# Mutating a nanobody against glycinamide ribonucleotide synthetase

Our target was glycinamide ribonucleotide synthetase from Candidatus Portnoybacteria, possibly just one domain of it.

Target sequence: MALEGKLDIAQIEWDERPALSVVMASDGYPGSYIKGFPISGINDAEKIGAFIFHAGTKKDEKGNTITDGGRVLGITALGNYLKEAREIAYTAVKKISWKGCFHRTDIGLEE

Starting nanobody, numbered sequentially along the chain: DVQLVESGGGLVQPGGSLRLSCAASESIASILALAWYRQGPGEQRELVAVILGRSRTIYADSVKGRFTISRDNAKNMVYLLMSNLRPEDTAVYYCNRGNVEPWGQGTQVTVSS

The two are predicted to dock like this:
Amino acid sequence: MALEGKLDIAQIEWDERPALSVVMASDGYPGSYIKGFPISGINDAEKIGAFIFHAGTKKDEKGNTITDGGRVLGITALGNYLKEAREIAYTAVKKISWKGCFHRTDIGLEE
Amino acid sequence: DVQLVESGGGLVQPGGSLRLSCAASESIASILALAWYRQGPGEQRELVAVILGRSRTIYADSVKGRFTISRDNAKNMVYLLMSNLRPEDTAVYYCNRGNVEPWGQGTQVTVSS
Repeated sequence: MALEGKLDIAQIEWDERPALSVVMASDGYPGSYIKGFPISGINDAEKIGAFIFHAGTKKDEKGNTITDGGRVLGITALGNYLKEAREIAYTAVKKISWKGCFHRTDIGLEE
Repeated sequence: DVQLVESGGGLVQPGGSLRLSCAASESIASILALAWYRQGPGEQRELVAVILGRSRTIYADSVKGRFTISRDNAKNMVYLLMSNLRPEDTAVYYCNRGNVEPWGQGTQVTVSS
């Protein structure tokens, strides 16, 4: 890193770029919740440019993705600044749905 | 467009290790996100790991602690070091810039006793 610090006026600091992660969870988590709801929109969310990580999911007998845990999906987005990352992440979240889907709406707004 | 070619798959026993490689046709130094995906039999392709920038990594819960993604910009390579492999890790593994066409042919990993 120090040797690369000779890059003069236009240093790009990719490691410092904001990333925002939103957890999509089952209604009632961390308490009691129901599993087995079909999830839609994962592919559409990926097309927004978000990275979708599975946690509490599984396949049903027809191959559809269904909920299988409290923490269901993690949605991660990158931006040049926090507002951009937040916009991408929540746009992706809006593409995803299942019965009882829960997520925080204030990630990246807090101080 | 950058072409990404996967290799290093094979047959391995449970508990074993493999290192997958992804060779890029062009420099990856300016590519922000590089990722590994996998697709098991009859399943949809799912994200396994992503490396963001030089060193920030994020993993699917099912592989956390067992898999390590890395990149070598000088060699234009992305790697996935897989350890403590399980039968459920059996899949075709793909390298990609974040669900962007085209996809490579992938590399098959089979974990069985």

Every structure and outcome here was a computer's prediction, not a laboratory measurement.

## 1. Ala33Leu + Ile58Glu

We began with Ala33Leu + Ile58Glu, which gave a large loss in predicted affinity. In the binder, Ala33 of CDR1 had rested on target Phe51, and Ile58 of CDR2 on target Phe53 and Thr76. The variant found no reliable pose. Extra bulk at one site, or a charge against a greasy surface at the other, could have been responsible.

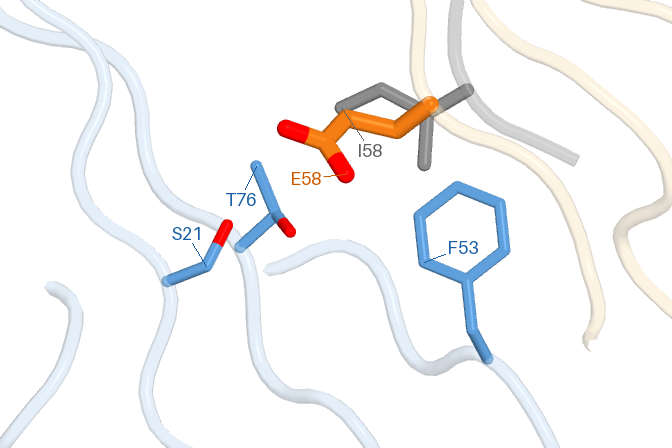
Ile58Glu near target Ser21, Phe53 and Thr76, with the old side chain gray, the new one orange and target residues blue. Here and below, any dashes link polar atoms that lie close in one sampled model; only those that persist from model to model count as bonds in the text.

## 2. Val50Leu + Gly53Arg

Next came Val50Leu + Gly53Arg, which improved predicted affinity. Both sat in CDR2. Leu50 kept valine's contacts with target Phe51 and Phe53. Gly53 had only grazed target Asp15, whereas arginine formed a salt bridge and a backbone hydrogen bond with it, hydrogen-bonded to the backbone of target Gln11, and lay against Trp14. Those additions plausibly helped, though neither mutation was tested alone. The pair became the baseline, our best design so far.

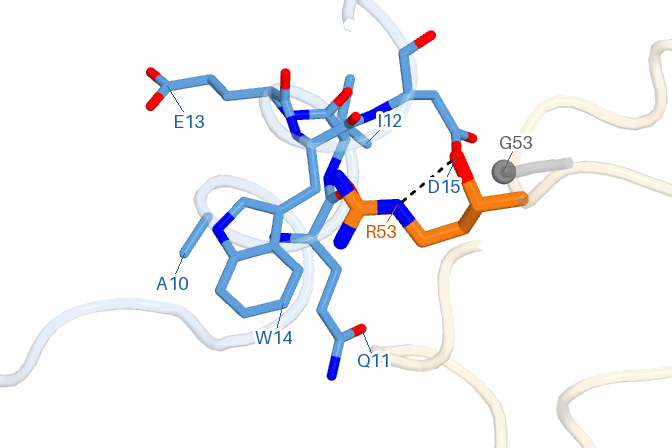
Gly53Arg beside the target stretch from Ala10 to Asp15.

## 3. Arg54Phe + Ile58Met

With Arg54Phe + Ile58Met, binding was expected to strengthen. Phe54 in CDR2 still leaned on target Asp15, without arginine's backbone hydrogen bond. Met58 reached target Thr76 as well as Phe53, where isoleucine had by then touched only Phe53. Framework Asp61 also gained a backbone-to-backbone hydrogen bond with target His54. Flexible methionine may have fitted this surface better, but the credit belonged to the pair, and both were carried forward.

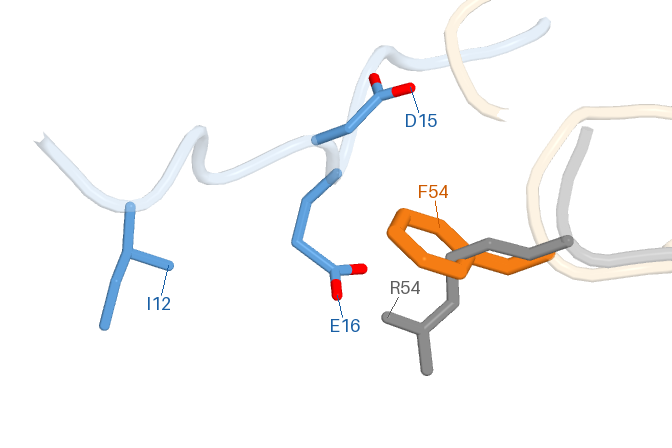
Arg54Phe with target Ile12, Asp15 and Glu16.

## 4. Gly98Ala

Gly98Ala brought a steep drop in predicted affinity. Gly98 in CDR3 had scarcely reached target Phe51, and alanine now pressed against it. So why would more contact hurt? Perhaps the methyl group crowded the ring, or the loop needed a backbone shape that glycine allows. We kept glycine.

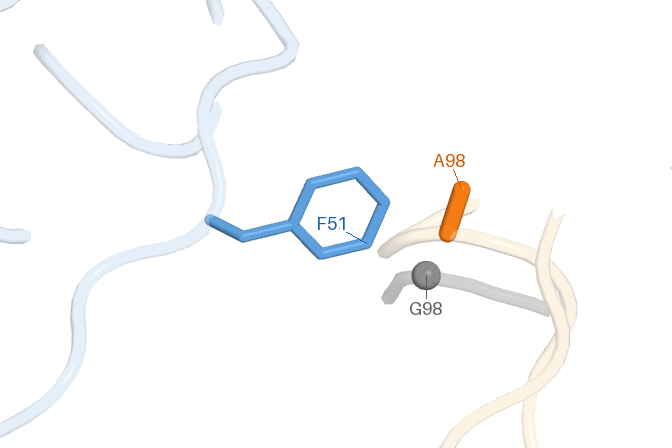
Gly98Ala next to target Phe51.

## 5. Asn99Arg + Val100Ala

Asn99Arg + Val100Ala, also in CDR3, weakened predicted affinity. Asn99 had only brushed Glu46 on a target helix, while arginine lay against it and formed a salt bridge. Position 100 had no lasting contact either way. The contacts did not explain the loss, and the baseline stood.

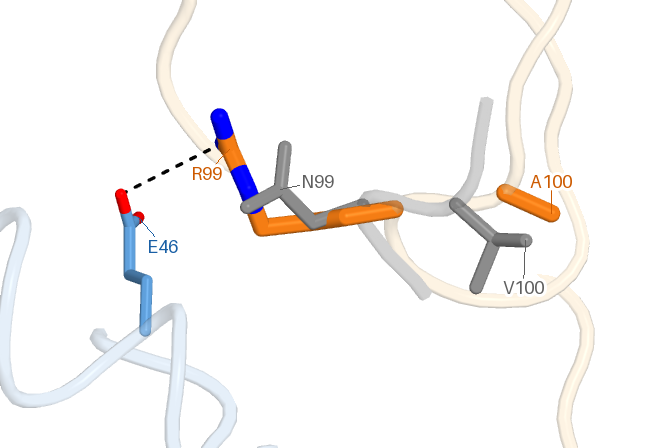
Asn99Arg + Val100Ala with target Glu46.

## 6. Leu50Phe + Arg53Tyr

When Leu50Phe + Arg53Tyr was applied, binding was predicted to weaken sharply, and no dependable pose emerged. In this baseline, binder Arg53 no longer held any steady contact, while Leu50 sat on target Phe51 and Phe53. A third ring may not have fitted there, although the tyrosine could also have contributed. Both were dropped.

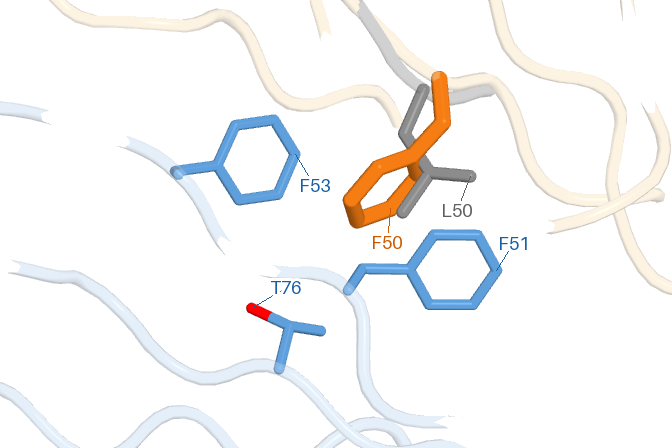
Leu50Phe laid onto the earlier design's pose, with target Phe51, Phe53 and Thr76.

## 7. Leu50Thr + Tyr59Ile

Leu50Thr + Tyr59Ile produced a large predicted loss of affinity, again with no convincing pose. Threonine would have brought a polar hydroxyl to target Phe51 and Phe53, a likely cost. Tyr59 in CDR2 had only skimmed target Phe53, but may have supported the nanobody's own structure. The baseline stayed.

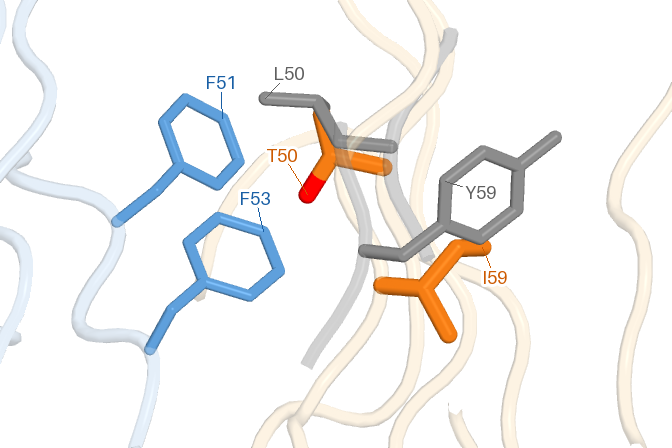
Leu50Thr + Tyr59Ile with target Phe51 and Phe53.

## 8. Phe54Trp

Phe54Trp left predicted affinity about where it was. Phenylalanine had rested on target Asp15, and tryptophan made no persistent contact. That suggested this particular contact contributed little at that stage. We stayed with phenylalanine.

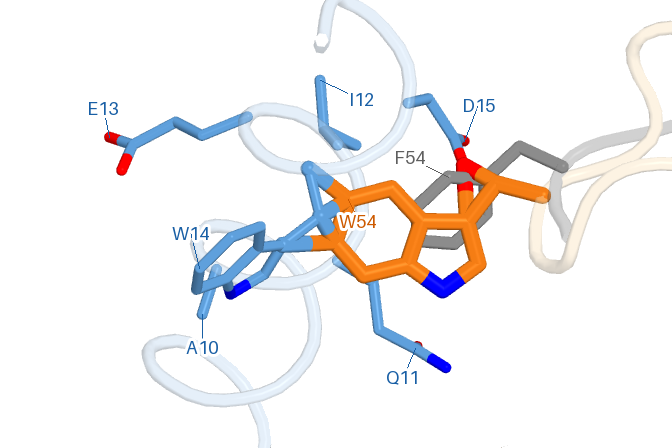
Phe54Trp beside target residues Ala10 through Asp15.

## 9. Leu52Gln + Arg53Ser

With Leu52Gln + Arg53Ser, binding was expected to weaken. Gln52 in CDR2 still met target Leu78, and Ser53, like arginine, had no steady partner. Elsewhere, binder Phe54 lost target Asp15, and binder Asp61 lost its bond to target His54. A polar amide was probably a poorer neighbor for Leu78, though the serine's share was unknown. Neither was kept.

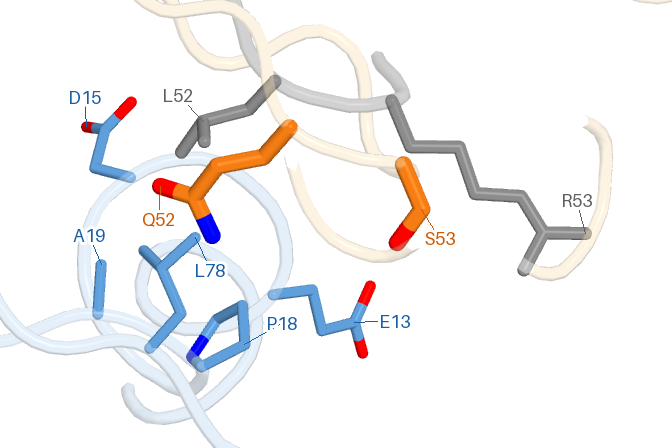
Leu52Gln + Arg53Ser with target Glu13, Asp15, Pro18, Ala19 and Leu78.

## 10. Leu32Trp

Leu32Trp gave a gain in predicted affinity. Leu32 in CDR1 had touched target Arg17 and Leu78. Tryptophan gave up Leu78 and lay against Glu16 and Arg17 in the target's loop. Its broad ring may have suited those long side chains, since aromatic faces pair well with arginine. This became the baseline.

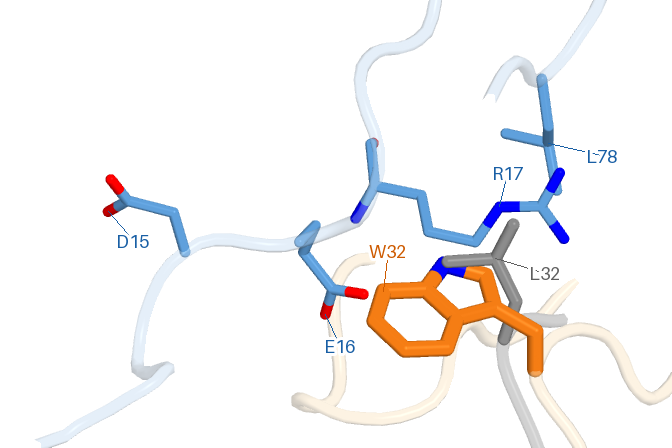
Leu32Trp with target Asp15, Glu16, Arg17 and Leu78.

## 11. Ala33Glu

Ala33Glu greatly weakened predicted affinity and left no credible pose. This single mutation swapped the methyl group on target Phe51 for a longer, charged side chain. Crowding, burial of the charge, or both were likely causes. Alanine remained.

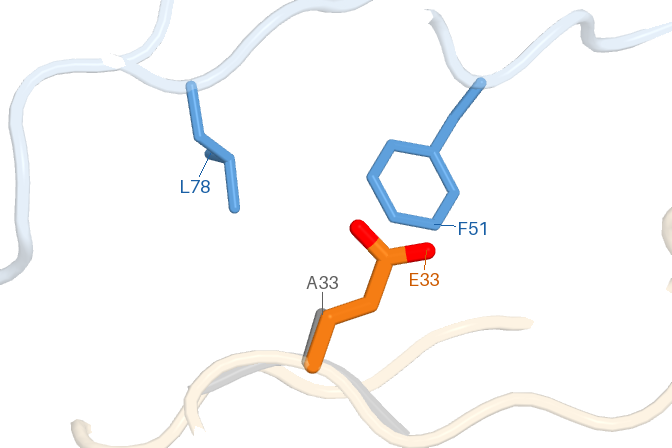
Ala33Glu laid onto the earlier design's pose, with target Phe51 and Leu78.

## 12. Leu50Ile

When Leu50Ile was applied, binding was predicted to weaken greatly. Isoleucine still touched target Phe51 and Phe53, but binder Asp61 lost its backbone bond to target His54. The two side chains are isomers, so shape probably mattered, perhaps by changing how the nanobody sat on the target's strand. We kept leucine.

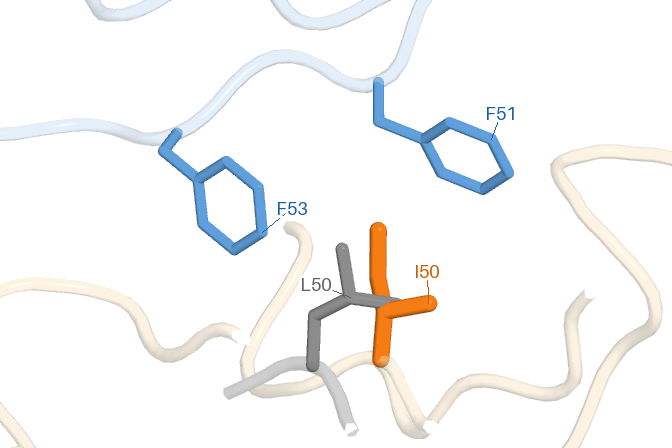
Leu50Ile against target Phe51 and Phe53.

## 13. Arg53Tyr + Tyr59Glu

Arg53Tyr + Tyr59Glu led to a large fall in predicted affinity, with no trustworthy pose. By now the backbone of binder Arg53 hydrogen-bonded to target Glu16, while Tyr59 still only grazed target Phe53. Removing a positive charge and adding a negative one may have been unwelcome near the target's acidic loop. The two effects could not be separated, and the baseline held.

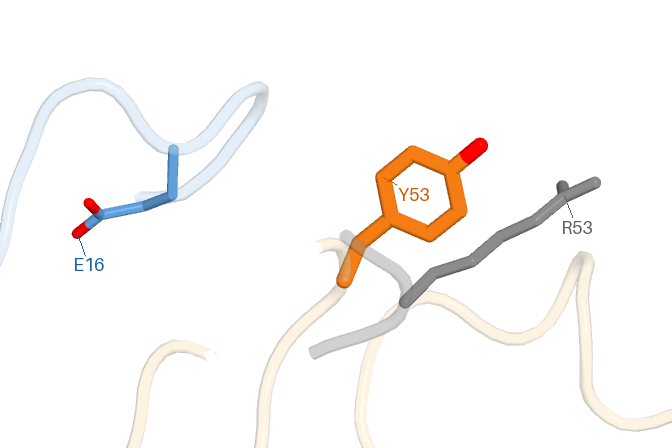
Arg53Tyr near target Glu16.

## 14. Trp32Asp + Leu50Val

Trp32Asp + Leu50Val improved predicted affinity. Asp32 gave up tryptophan's contact with target Glu16 but formed a salt bridge with Arg17. The restored Val50 still covered target Phe51 and Phe53. In the framework, Gln44 gained hydrogen bonds to target Lys59 and Thr65, and the binder's Glu46 met target His54. Charge pairing, a slightly different seating, or both could have helped. The pair became the baseline.

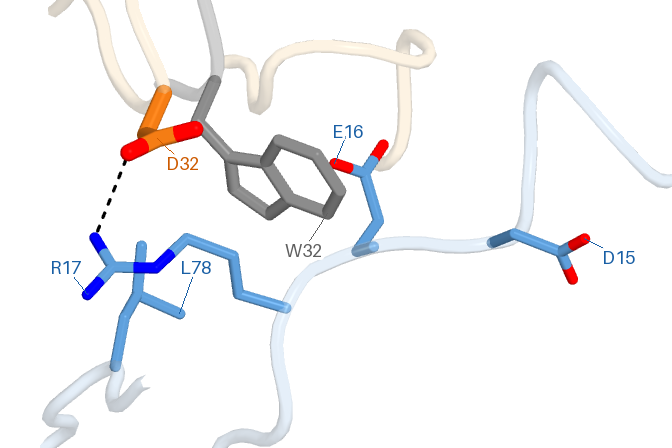
Trp32Asp with target Asp15, Glu16, Arg17 and Leu78.

## 15. Ser55Gly + Arg97Ala

With Ser55Gly + Arg97Ala, binding was expected to weaken substantially. Gly55 in CDR2 preserved serine's backbone bond to target Glu16, while Ala97 in CDR3 lost arginine's faint touch on target Phe51. Binder Asn99 lost its hydrogen bonds to target Asn43 and Glu46, and binder Gln44 its bond to target Lys59. Arg97 may have braced CDR3, or glycine may have loosened CDR2. We kept neither mutation.

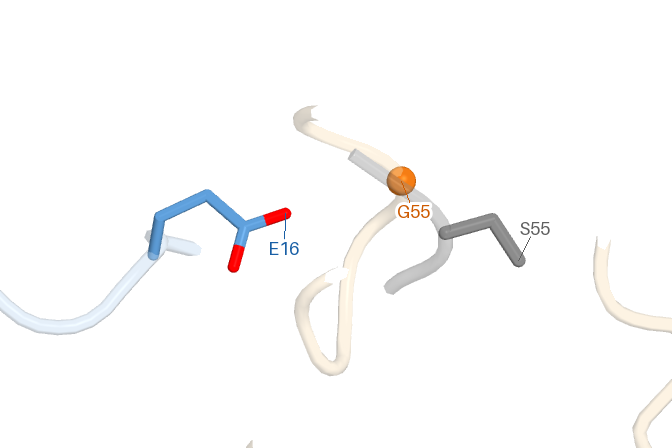
Ser55Gly beside target Glu16.

## 16. Ala33Phe + Phe54Tyr

Ala33Phe + Phe54Tyr caused a large loss in predicted affinity. Phe33 still touched target Phe51, but the pose shifted. Tyr54 lay on target Gln11, Trp14 and Asp15, where phenylalanine had covered Trp14 through Glu16, and its backbone bond moved from Glu16 to Asp15. Despite some new contacts, binder Asp32 lost target Arg17 altogether. Bulk at position 33 was a plausible culprit, given the earlier replacements there. The baseline was unchanged.

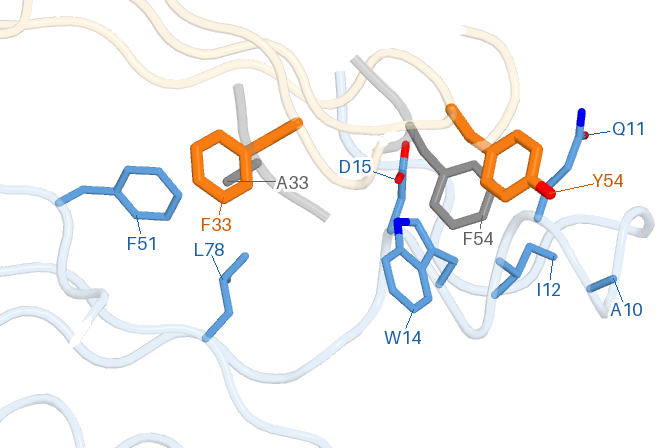
Ala33Phe + Phe54Tyr with target Gln11, Trp14, Asp15, Phe51 and Leu78.

## 17. Asp32Asn + Asn99Lys

Asp32Asn + Asn99Lys sharply reduced predicted affinity. Asn32 still touched target Arg17, without the salt bridge. Lys99 gained a salt bridge to target Glu46 but gave up asparagine's hydrogen bonds to that residue and Asn43. The binder's framework also lost contacts with target His54, Lys59 and Thr65. The new charge pair apparently could not repay these losses, and both mutations were dropped.

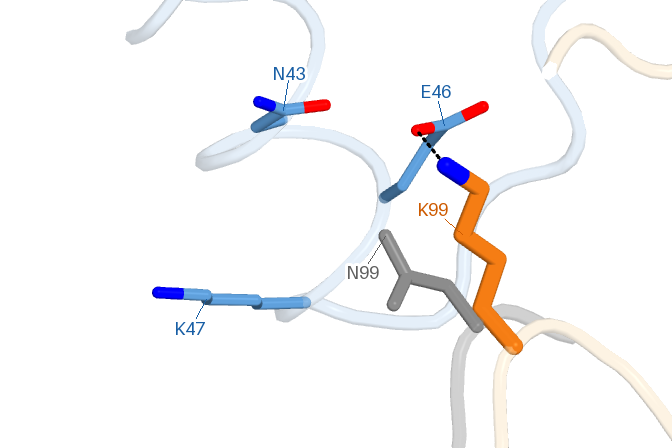
Asn99Lys with target Asn43, Glu46 and Lys47.

## 18. Met58Leu + Tyr59Trp

When Met58Leu + Tyr59Trp was applied, binding was predicted to fall steeply. Locally little changed: Leu58 still met target Phe53 and Thr76, and Trp59 only skimmed Phe53. Farther away, binder Gln44 lost its bonds to target Lys59 and Thr65, and binder Glu46 its salt bridge to Lys59. Altered side-chain shapes may have nudged the framework away. The baseline stood.

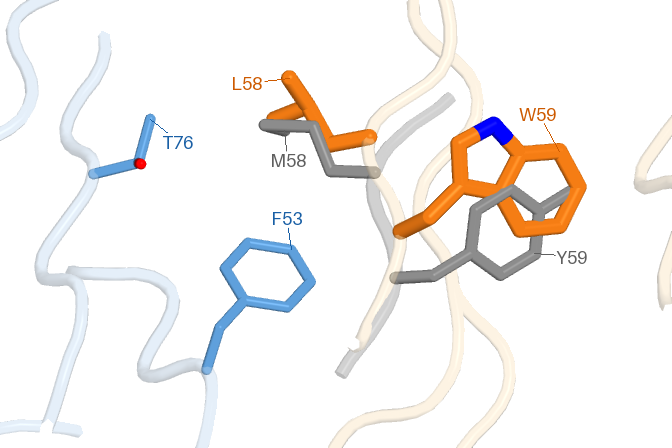
Met58Leu + Tyr59Trp with target Phe53 and Thr76.

## What this target wanted from a binder

The best design came from trial 14 and carried Leu32Asp + Gly53Arg + Arg54Phe + Ile58Met relative to the start. Its predicted affinity was far higher, and its interface was modelled with confidence.

Final sequence: DVQLVESGGGLVQPGGSLRLSCAASESIASIDALAWYRQGPGEQRELVAVILRFSRTMYADSVKGRFTISRDNAKNMVYLLMSNLRPEDTAVYYCNRGNVEPWGQGTQVTVSS

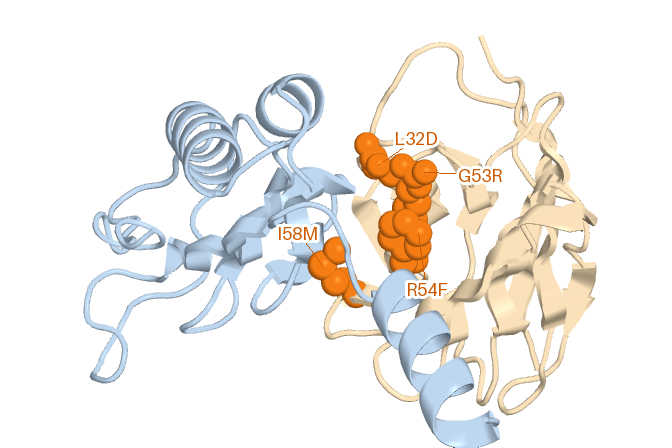
The whole final complex, with the target pale blue, the binder pale orange and the side chains that differ from the start as orange spheres.

At the center, the predictions favored closely fitting nonpolar side chains on the target's strands. Binder Ala33, Leu47, Val50 and Met58 covered target Phe51 and Phe53, and binder Leu52 met target Leu78. Position 50 accepted valine or leucine but not isoleucine, so greasiness alone was not enough.

Around that patch, they favored a partner for target Arg17 at position 32: tryptophan or, in the best design, aspartate. Binder Arg53 through Arg56 held target Glu16 through backbone hydrogen bonds, with an aromatic ring at 54 alongside. Neutral Asn99 bonded to target Asn43 and Glu46. The framework contributed too, with Gln44 and Glu46 engaging target Lys59, and Asp61 engaging target His54 and Arg71.

The predictions argued against enlarging binder Ala33 or Gly98, both beside target Phe51, and against polar groups on the nonpolar patch. Variants that replaced Tyr59 or Arg97, or put a long positive side chain at 99, also fared worse, though always alongside a second mutation. A new contact did not guarantee a predicted gain, and several losses came with broken bonds far from the mutation itself.